# Nanobody swaps against a Fusobacterium IrrE N-terminal-like domain

The target was an IrrE N-terminal-like domain-containing protein from Fusobacterium.

Target sequence (possibly one domain of the protein): MKKMTNKRKKEILKLINDLHFEFGTKNPLRLCNGLGIDVVSANIEMKGLYTEVFSSKLIIIQNLLDDFAKLFVVGHELFHALEHDCEQVRFFRECTGFKTNIYEEEANFFATHLLEDCISFHQDEIADLEIAEELGKYLDI

Starting nanobody (VHH), numbered sequentially rather than by an antibody scheme: QVQLVESGGALVQPGGSLRLSCAASGFTGRIHLMRWYRQAPGKEREWVAGMPSRDGSTSYEDSVKGRFTISRDDARNTVYLQMNSLKPEDTAVYYCNVIYSGSYWGQGTQVTVSS

The predicted pose of the binder on its target:
């Protein structure tokens, strides 16, 4: 099973710092707004999805997510928008359970570290157990 | 209509130099971050160099630091990658990337370093 290299982790942390420096925020909703990526809620089976429709860039999130889960999912999908091929990510998701999906692990690492400063304020509000487990992988909590 | 077109890729001997160009057109607002990536056959695309627009500072992947230089010419709306002391492990397709209203990629330019 392929793991993220330390080099790749440094690249992702560098991206977080560059976004923070350029936009003055690590809030994924504010980052999407500054980047011209629309975020909408919909009744979908997945937690979230990045897609491009004509020339519009769009993140769709599940409408039943709690407030922190919304931030995490937006951050996760934002990473796909910036670093991954949208078509390639969709293909791997459709093949779920076949192989470790390194692209999803990178997106989770990004979202986790983008939000690390606010996790202690929202810890009791995290109802989604899958997201809570992902945070535990990358943070000493 | 936003477009990025890379050029300058070539076959060179080890120790040689190349200058890659990325001509940007269709931008009517601020480009927030300019980056170069590369992808060798059978490998994942990797970040090489970056330059945020706010202060023009530059950063580099460790294996290219001191050999590669990212720069830009605002008058020509062009991003450059000067590559010196080229090694066989630098062989890859090099991609220009900008973060503007979202992320935009060029088609890539091939760099081959072999004796």
């Amino acid at each position: 099973m392929k793991k993220m290299t330390n080099k790749r982790k440094k690249e992702i942390l560098k991206l977080i710092n560059d976004l923070h420096f350029e936009f003055g925020t690590k809030n994924p909703l504010r980052l999407c707004n500054g980047l011209g990526i629309d975020v909408v809620s919909a009744n979908i089976e997945m937690k979230g999805l990045y897609t491009e429709v004509f020339s519009s860039k769009l993140i769709i999130i599940q409408n039943l997510l709690d407030d922190f889960a919304k931030l995490f999912v937006v951050g996760h999908e934002l990473f796909h928008a910036l670093e991954h091929d949208c078509e390639q990510v969709r293909f791997f998701r459709e093949c779920t359970g076949f192989k470790t999906n390194i692209y999803e692990e990178e997106a989770n690492f990004f979202a986790t570290h983008l939000l690390e400063d606010c996790i202690s304020f929202h810890q009791d509000e995290i109802a989604d157990l899958e997201i809570a487990e992902e945070l535990g992988k990358y943070l000493d909590i | 209509q936003v477009q990025l077109v890379e050029s300058g890729g070539a076959l060179v001997q080890p120790g040689g130099s190349l200058r890659l160009s990325c001509a940007a057109s269709g931008f009517t607002g601020r480009i927030h971050l300019m980056r170069w990536y590369r992808q060798a056959p059978g490998k994942e695309r990797e970040w090489v160099a970056g330059m945020p627009s706010r202060d023009g500072s530059t950063s580099y992947e460790d294996s290219v630091k001191g050999r590669f230089t990212i720069s830009r010419d605002d008058a020509r709306n062009t991003v450059y990658l000067q590559m010196n002391s080229l090694k066989p492990e630098d062989t890859a397709v090099y991609y220009c990337n900008v973060i503007y209203s979202g992320s935009y990629w060029g088609q890539g330019t091939q760099v081959t370093v072999s004796s």

All structures, and all verdicts on whether a swap helped binding, were computed rather than measured.

## 1. G102D/Y104W

With G102D/Y104W, the binder was predicted to hold the target far more loosely than the starting design did. In the binder's CDR3, Gly102 had made a backbone-to-backbone hydrogen bond with target Leu35, and Tyr104 had rested against target Lys57. The mutant could not be placed reliably on the target. Either larger side chain may have crowded the loop, but their effects were not separated. The starting design remained the template, the best design so far and the basis of the next mutant.

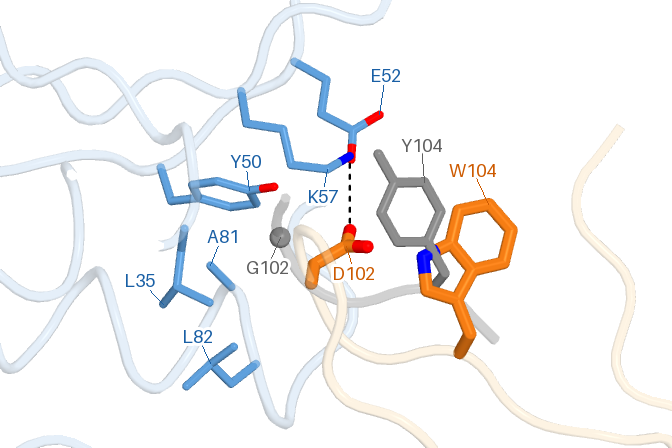
G102D/Y104W near target Leu35, Lys57, Ala81 and Leu82, with old side chains in gray, new ones in orange and target residues in blue. Dashes in these pictures mark polar contacts in a single prediction; the description keeps to bonds found in a majority of the models.

## 2. L33G/R35Y

The L33G/R35Y mutant was modelled as a much looser binder than the template. In CDR1, Leu33 had packed against target Asp18, while Arg35 had formed a salt bridge with target Glu83 and a hydrogen bond to the backbone of target Leu82. No dependable pose emerged to show which swap was responsible, and the pair was dropped.

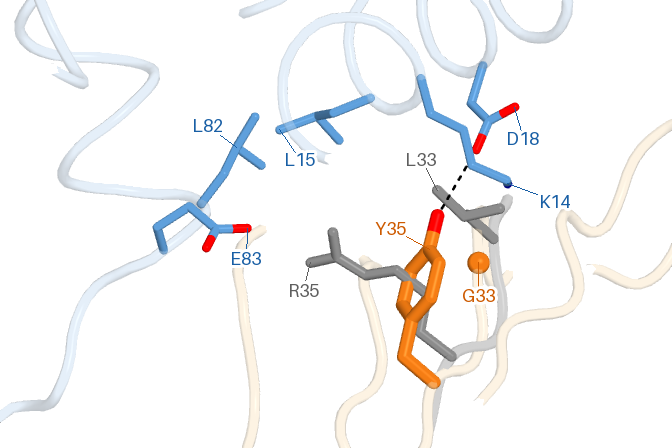
L33G/R35Y near target Leu15, Asp18, Leu82 and Glu83.

## 3. L33Y

The L33Y swap hurt predicted binding badly and was discarded. Binder Leu33 had lain against Asp18 on a target helix, and with tyrosine there the binding mode became uncertain. A long, rigid aromatic side chain may not have fitted the space that leucine occupied.

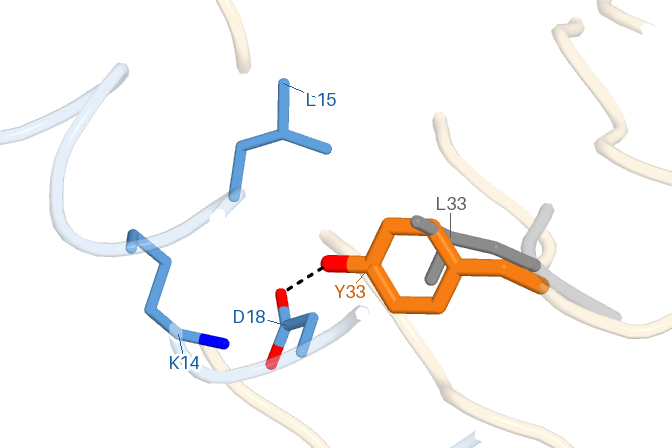
L33Y beside target Lys14, Leu15 and Asp18.

## 4. S103G

With S103G in place, the binder was expected to bind better. Ser103 in CDR3 had packed against target Leu82 and hydrogen-bonded to its backbone. Gly103 instead formed a backbone-to-backbone hydrogen bond with target Ala81. Elsewhere, binder Pro52 gained contact with target Phe21, and binder Arg35 lost its bond to the Leu82 backbone.

Glycine has no side chain and can adopt unusual backbone angles, which probably let the loop settle closer to the target's main chain. This mutant became the template.

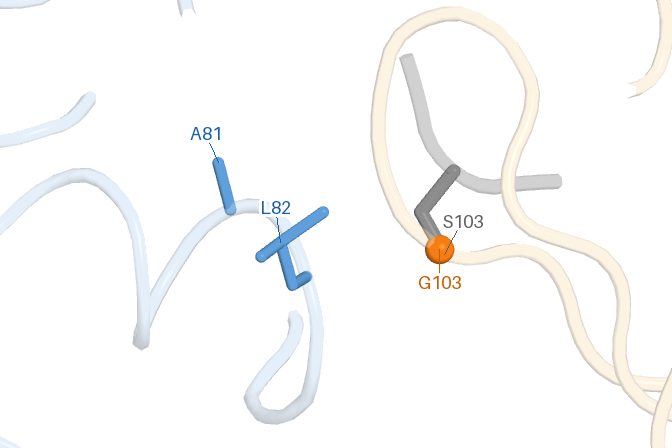
S103G beside target Ala81 and Leu82.

## 5. L33I/S59Y

Owing to L33I/S59Y, the modelled complex weakened sharply. Binder Ile33 still touched target Asp18, as leucine had. In CDR2, the hydrogen bond from Ser59 to target Lys14 gave way to packing by Tyr59, and Pro52 lost contact with target Phe21. The missing hydrogen bond was a plausible cause, although this pair alone could not establish that. Neither swap was kept.

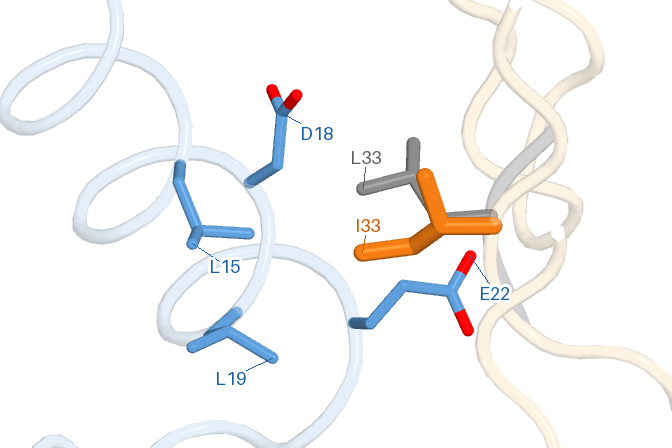
L33I among target Leu15, Asp18, Leu19 and Glu22.

## 6. R54S/G103D

In the predictions, R54S/G103D looked like a large step backward. Arg54 in CDR2 had packed against target Phe21 and Glu22, hydrogen-bonding to the Phe21 backbone and, through its own backbone, to Glu22. Binder Gly103 had bonded to target Ala81.

The mutant gave no trustworthy pose and was set aside. Serine was probably too short to replace arginine's packing, and aspartate may have put a negative charge against backbone carbonyls, but the blame could not be divided.

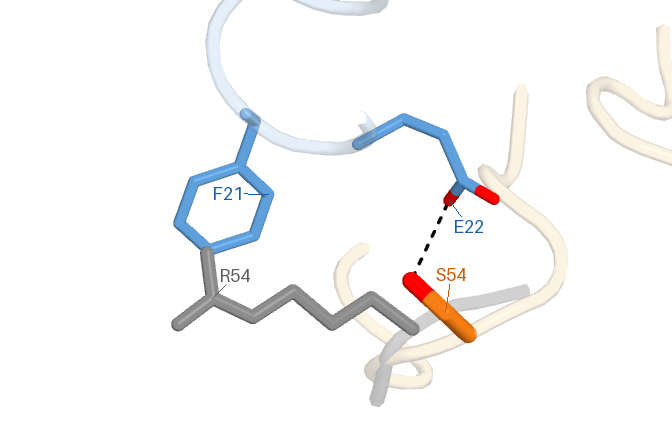
R54S beside target Phe21 and Glu22.

## 7. G103L

Once G103L was introduced, the binder was predicted to bind far more loosely. Binder Gly103 had met target Ala81 backbone to backbone, whereas the leucine mutant had no well-defined position on the target. Together with the gain from S103G, this suggested that the site had little room for a side chain. The template kept its glycine.

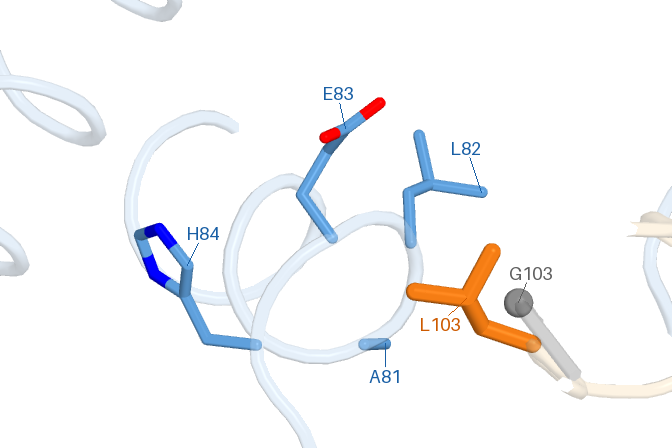
G103L laid onto the earlier design's pose, near target Ala81, Leu82, Glu83 and His84.

## 8. L33R/D55Y

L33R/D55Y was computed to be much looser than the template and was not carried forward. Binder Leu33 had contacted target Asp18, and binder Asp55 had leaned on target Phe21. Arginine near an aspartate and tyrosine near a phenylalanine looked complementary on paper, yet no reliable complex resulted. Either added bulk may have outweighed the chemical match.

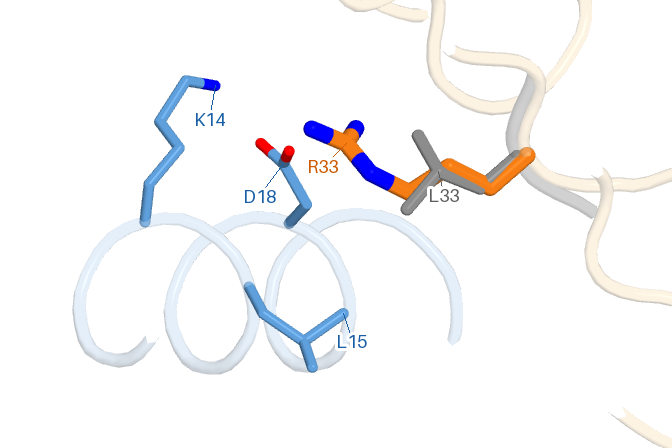
L33R laid onto the earlier design's pose, near target Lys14, Leu15 and Asp18.

## 9. R35Q/D55T

The R35Q/D55T change hurt predicted binding. The salt bridge from binder Arg35 to target Glu83 disappeared, and Gln35 only grazed target Asp18. Binder Thr55 made no lasting contact where Asp55 had touched target Phe21. Binder Arg54 also stopped packing against Phe21.

New hydrogen bonds from binder His32 to target Glu22 and from Arg54 to the Glu22 backbone apparently did not make up for these losses. The template was unchanged.

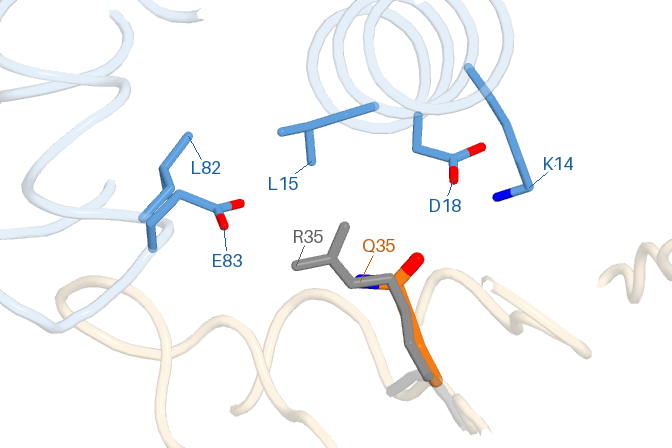
R35Q near target Leu15, Asp18, Leu82 and Glu83.

## 10. S59Y

With S59Y alone, the binder was expected to bind much worse. Binder Ser59 again gave up its hydrogen bond to target Lys14, and the tyrosine packed against that lysine instead. Tyrosine also carries a hydroxyl, but much farther from the backbone, probably too far to make the same bond. This swap could by itself account for the result of L33I/S59Y, leaving the effect of L33I unknown. Ser59 was retained.

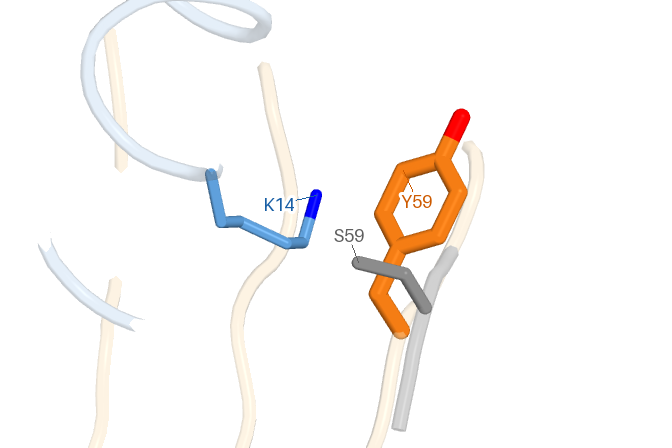
S59Y beside target Lys14.

## 11. R35V

R35V greatly weakened the predicted complex and was rejected. Binder Arg35 had reached target Glu83 to form a salt bridge, while the valine mutant could not be positioned with confidence. A short, nonpolar side chain presumably gave up that interaction without reaching a replacement partner.

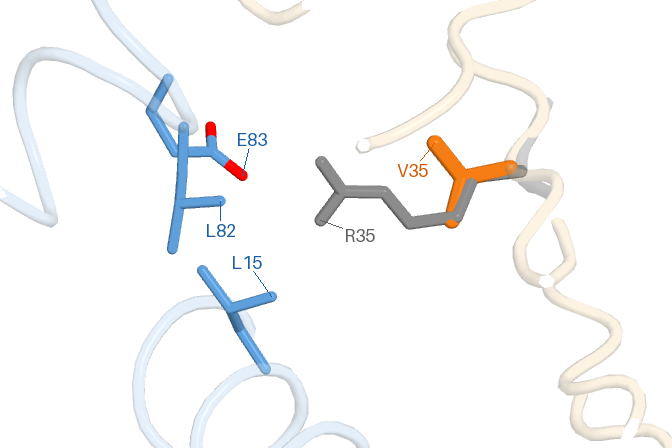
R35V laid onto the earlier design's pose, near target Leu15, Leu82 and Glu83.

## 12. H32N

As modelled, H32N looked like a major setback. In the template, His32 of CDR1 had nestled against target Glu22, Phe23 and Leu35. Asn32 stayed against Glu22 and Phe23 but no longer packed against Leu35. The histidine ring may have filled this space better than a small amide, though that modest contact change explained so large a drop only in part. His32 stayed.

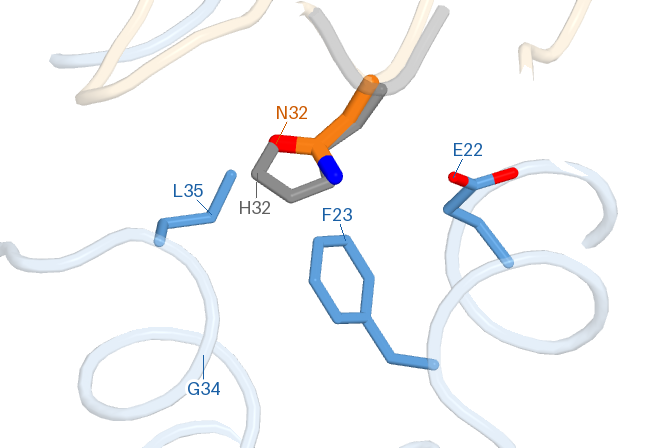
H32N among target Glu22, Phe23, Gly34 and Leu35.

## 13. R35Y/S101T

With R35Y/S101T, the binder was predicted to hold the target more tightly. In place of arginine's salt bridge with target Glu83, binder Tyr35 packed against target Leu15 and hydrogen-bonded to target Asp18. Binder Ser101 had only brushed target Leu35, Ile37 and Lys57, whereas Thr101 bonded to Lys57 through its backbone. Binder Leu33 also gained contact with target Leu19.

Tyrosine seemed to suit this mixed helix face, offering a ring to the leucine and a hydroxyl to the aspartate. Neither swap was tested alone, so the credit could not be assigned. The result did suggest that L33G had been the trouble in L33G/R35Y, although the backgrounds differed. Both swaps entered the template.

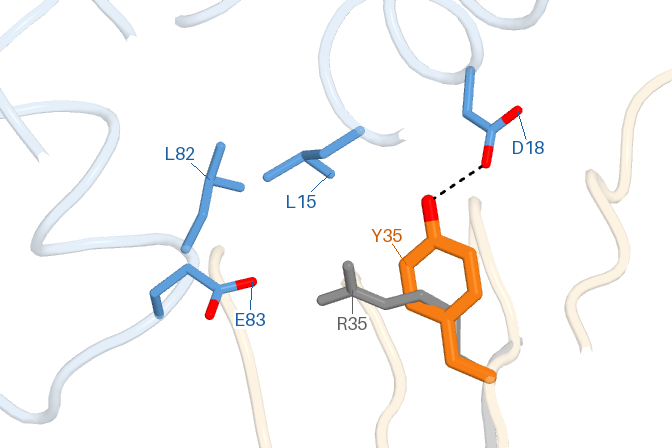
R35Y near target Leu15, Asp18, Leu82 and Glu83.

## 14. D55W/G102Y

D55W/G102Y came out far looser than the template in the predictions. Binder Trp55 scarcely reached target Phe21, against which Asp55 had packed. Binder Tyr102 lay against target Lys57, where Gly102 had only skimmed the surface.

CDR2 contacts shifted too: Pro52 left target Phe21, and Arg54 lost its bond to the Phe21 backbone. Binder His32 and Ser53 gained side-chain hydrogen bonds to target Glu22, while Ser53 lost its backbone bond there. A poorer fit around Phe21 may have outweighed the gains, but neither swap was isolated. Both were dropped.

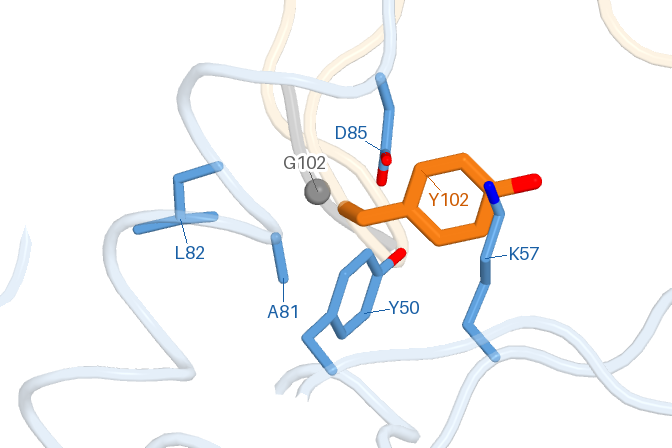
G102Y near target Tyr50, Lys57, Ala81, Leu82 and Asp85.

## 15. S59G

The S59G swap was computed to hurt binding and was not kept. Binder Gly59 lost serine's hydrogen bond to target Lys14 and made no stable contact of its own. A new bond from binder Ser53 to target Glu22 did not appear to compensate. With both tyrosine and glycine faring worse, this position seemed to need a small side chain able to hydrogen-bond.

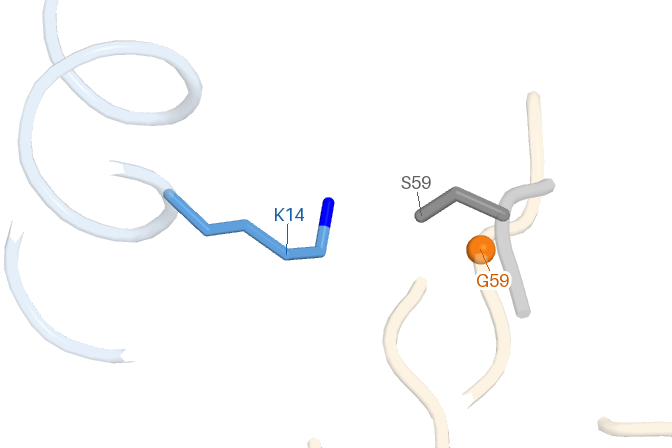
S59G beside target Lys14.

## 16. P52V/T101K

With P52V/T101K in place, the binder was expected to bind better. Binder Pro52 had packed only against target Phe21, but Val52 reached Asp18 and Glu22 as well. Binder Lys101 lost threonine's backbone bond to target Lys57 and merely brushed that residue and target Leu35. Binder His32 gained a hydrogen bond to target Glu22, binder Ser53 lost its backbone bond there, and framework Glu44 stopped packing against target Lys2.

Valine's broader fit along the helix was a plausible source of the gain, though the swaps were not separated. This mutant became the template.

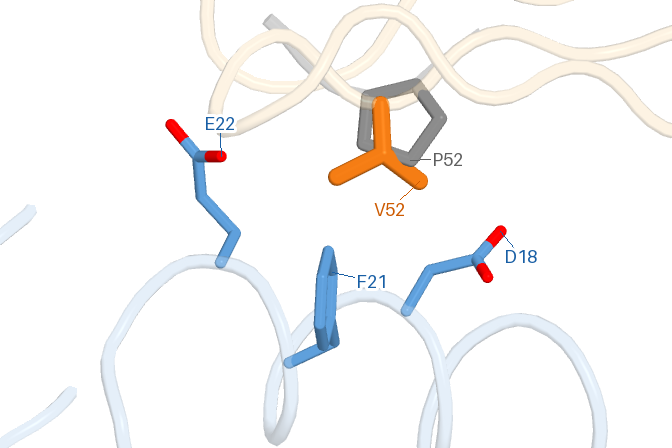
P52V beside target Asp18, Phe21 and Glu22.

## 17. V52F/I99A

Owing to V52F/I99A, the modelled complex became much weaker. Binder Phe52 still packed against target Asp18 and Phe21, but no longer against Glu22. In CDR3, Ala99 gave up isoleucine's hydrophobic contact with target Leu82 and only grazed target Leu35.

Target Glu22 lost its salt bridge with binder Arg30 and its hydrogen bond with binder His32, engaging binder Leu33 and Ser53 instead. The salt bridge from binder Glu44 to target Lys2 also disappeared. Too much bulk at 52, too little at 99, or both may have shifted the binder. Neither swap was kept.

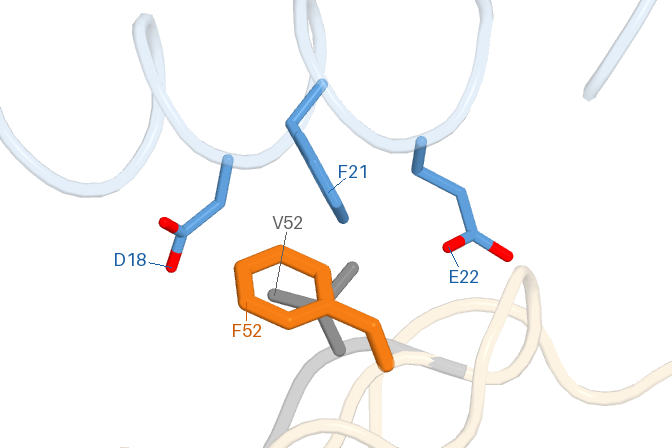
V52F beside target Asp18, Phe21 and Glu22.

## The resulting design

The best design was mutant 16, which carried R35Y/P52V/S101K/S103G relative to the start. It was predicted to bind far better than the starting nanobody, and its interface was modelled with confidence.

Final sequence: QVQLVESGGALVQPGGSLRLSCAASGFTGRIHLMYWYRQAPGKEREWVAGMVSRDGSTSYEDSVKGRFTISRDDARNTVYLQMNSLKPEDTAVYYCNVIYKGGYWGQGTQVTVSS

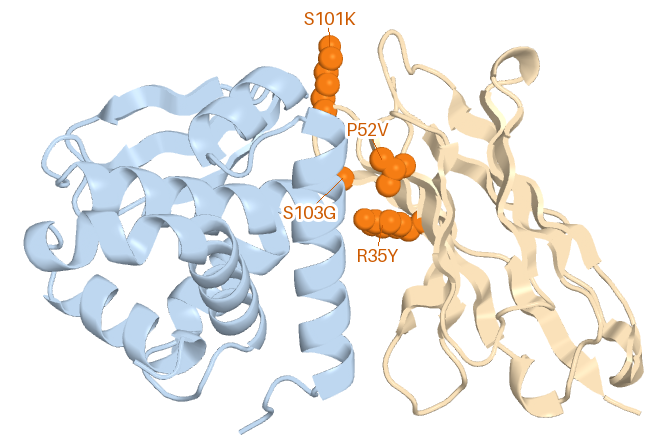
The whole final complex, with the target in pale blue, the binder in pale orange and side chains that differ from the start as orange spheres.

## What the target wanted from a binder

The predictions favored a close fit along the target helix from Lys14 to Phe23. In CDR1, this meant a histidine ring at 32 against Glu22 and Phe23, a medium aliphatic leucine at 33 against Asp18 and Leu19, and a long side chain with a polar tip at 35, where tyrosine spanned Leu15 and Asp18. In CDR2, it meant a compact valine at 52, Arg54 and Asp55 around target Phe21, and a small hydrogen-bonding serine at 59 for target Lys14.

In CDR3, the favored design had hydrophobic Ile99 on target Leu82, Gly103 against the backbone of target Ala81, and aromatic Tyr104 on target Lys57. Position 101 made little contact and appeared tolerant. Binder Arg30, Glu44 and Glu46 formed salt bridges with target Glu22, Lys2 and Lys7, respectively, and binder Trp47 lay against target Glu11 and Lys14, but these binder positions were never varied.

Single swaps argued against asparagine at 32, tyrosine at 33, valine at 35, tyrosine or glycine at 59, and leucine at 103. Paired swaps cautioned, less directly, against large aromatics at 52 or 55, shortening Arg54 or Ile99, and replacing Gly102. Overall, the predictions favored side chains sized to their sites, and added bulk was best avoided where it disturbed the contacts around target Lys14, Phe21 and Glu22.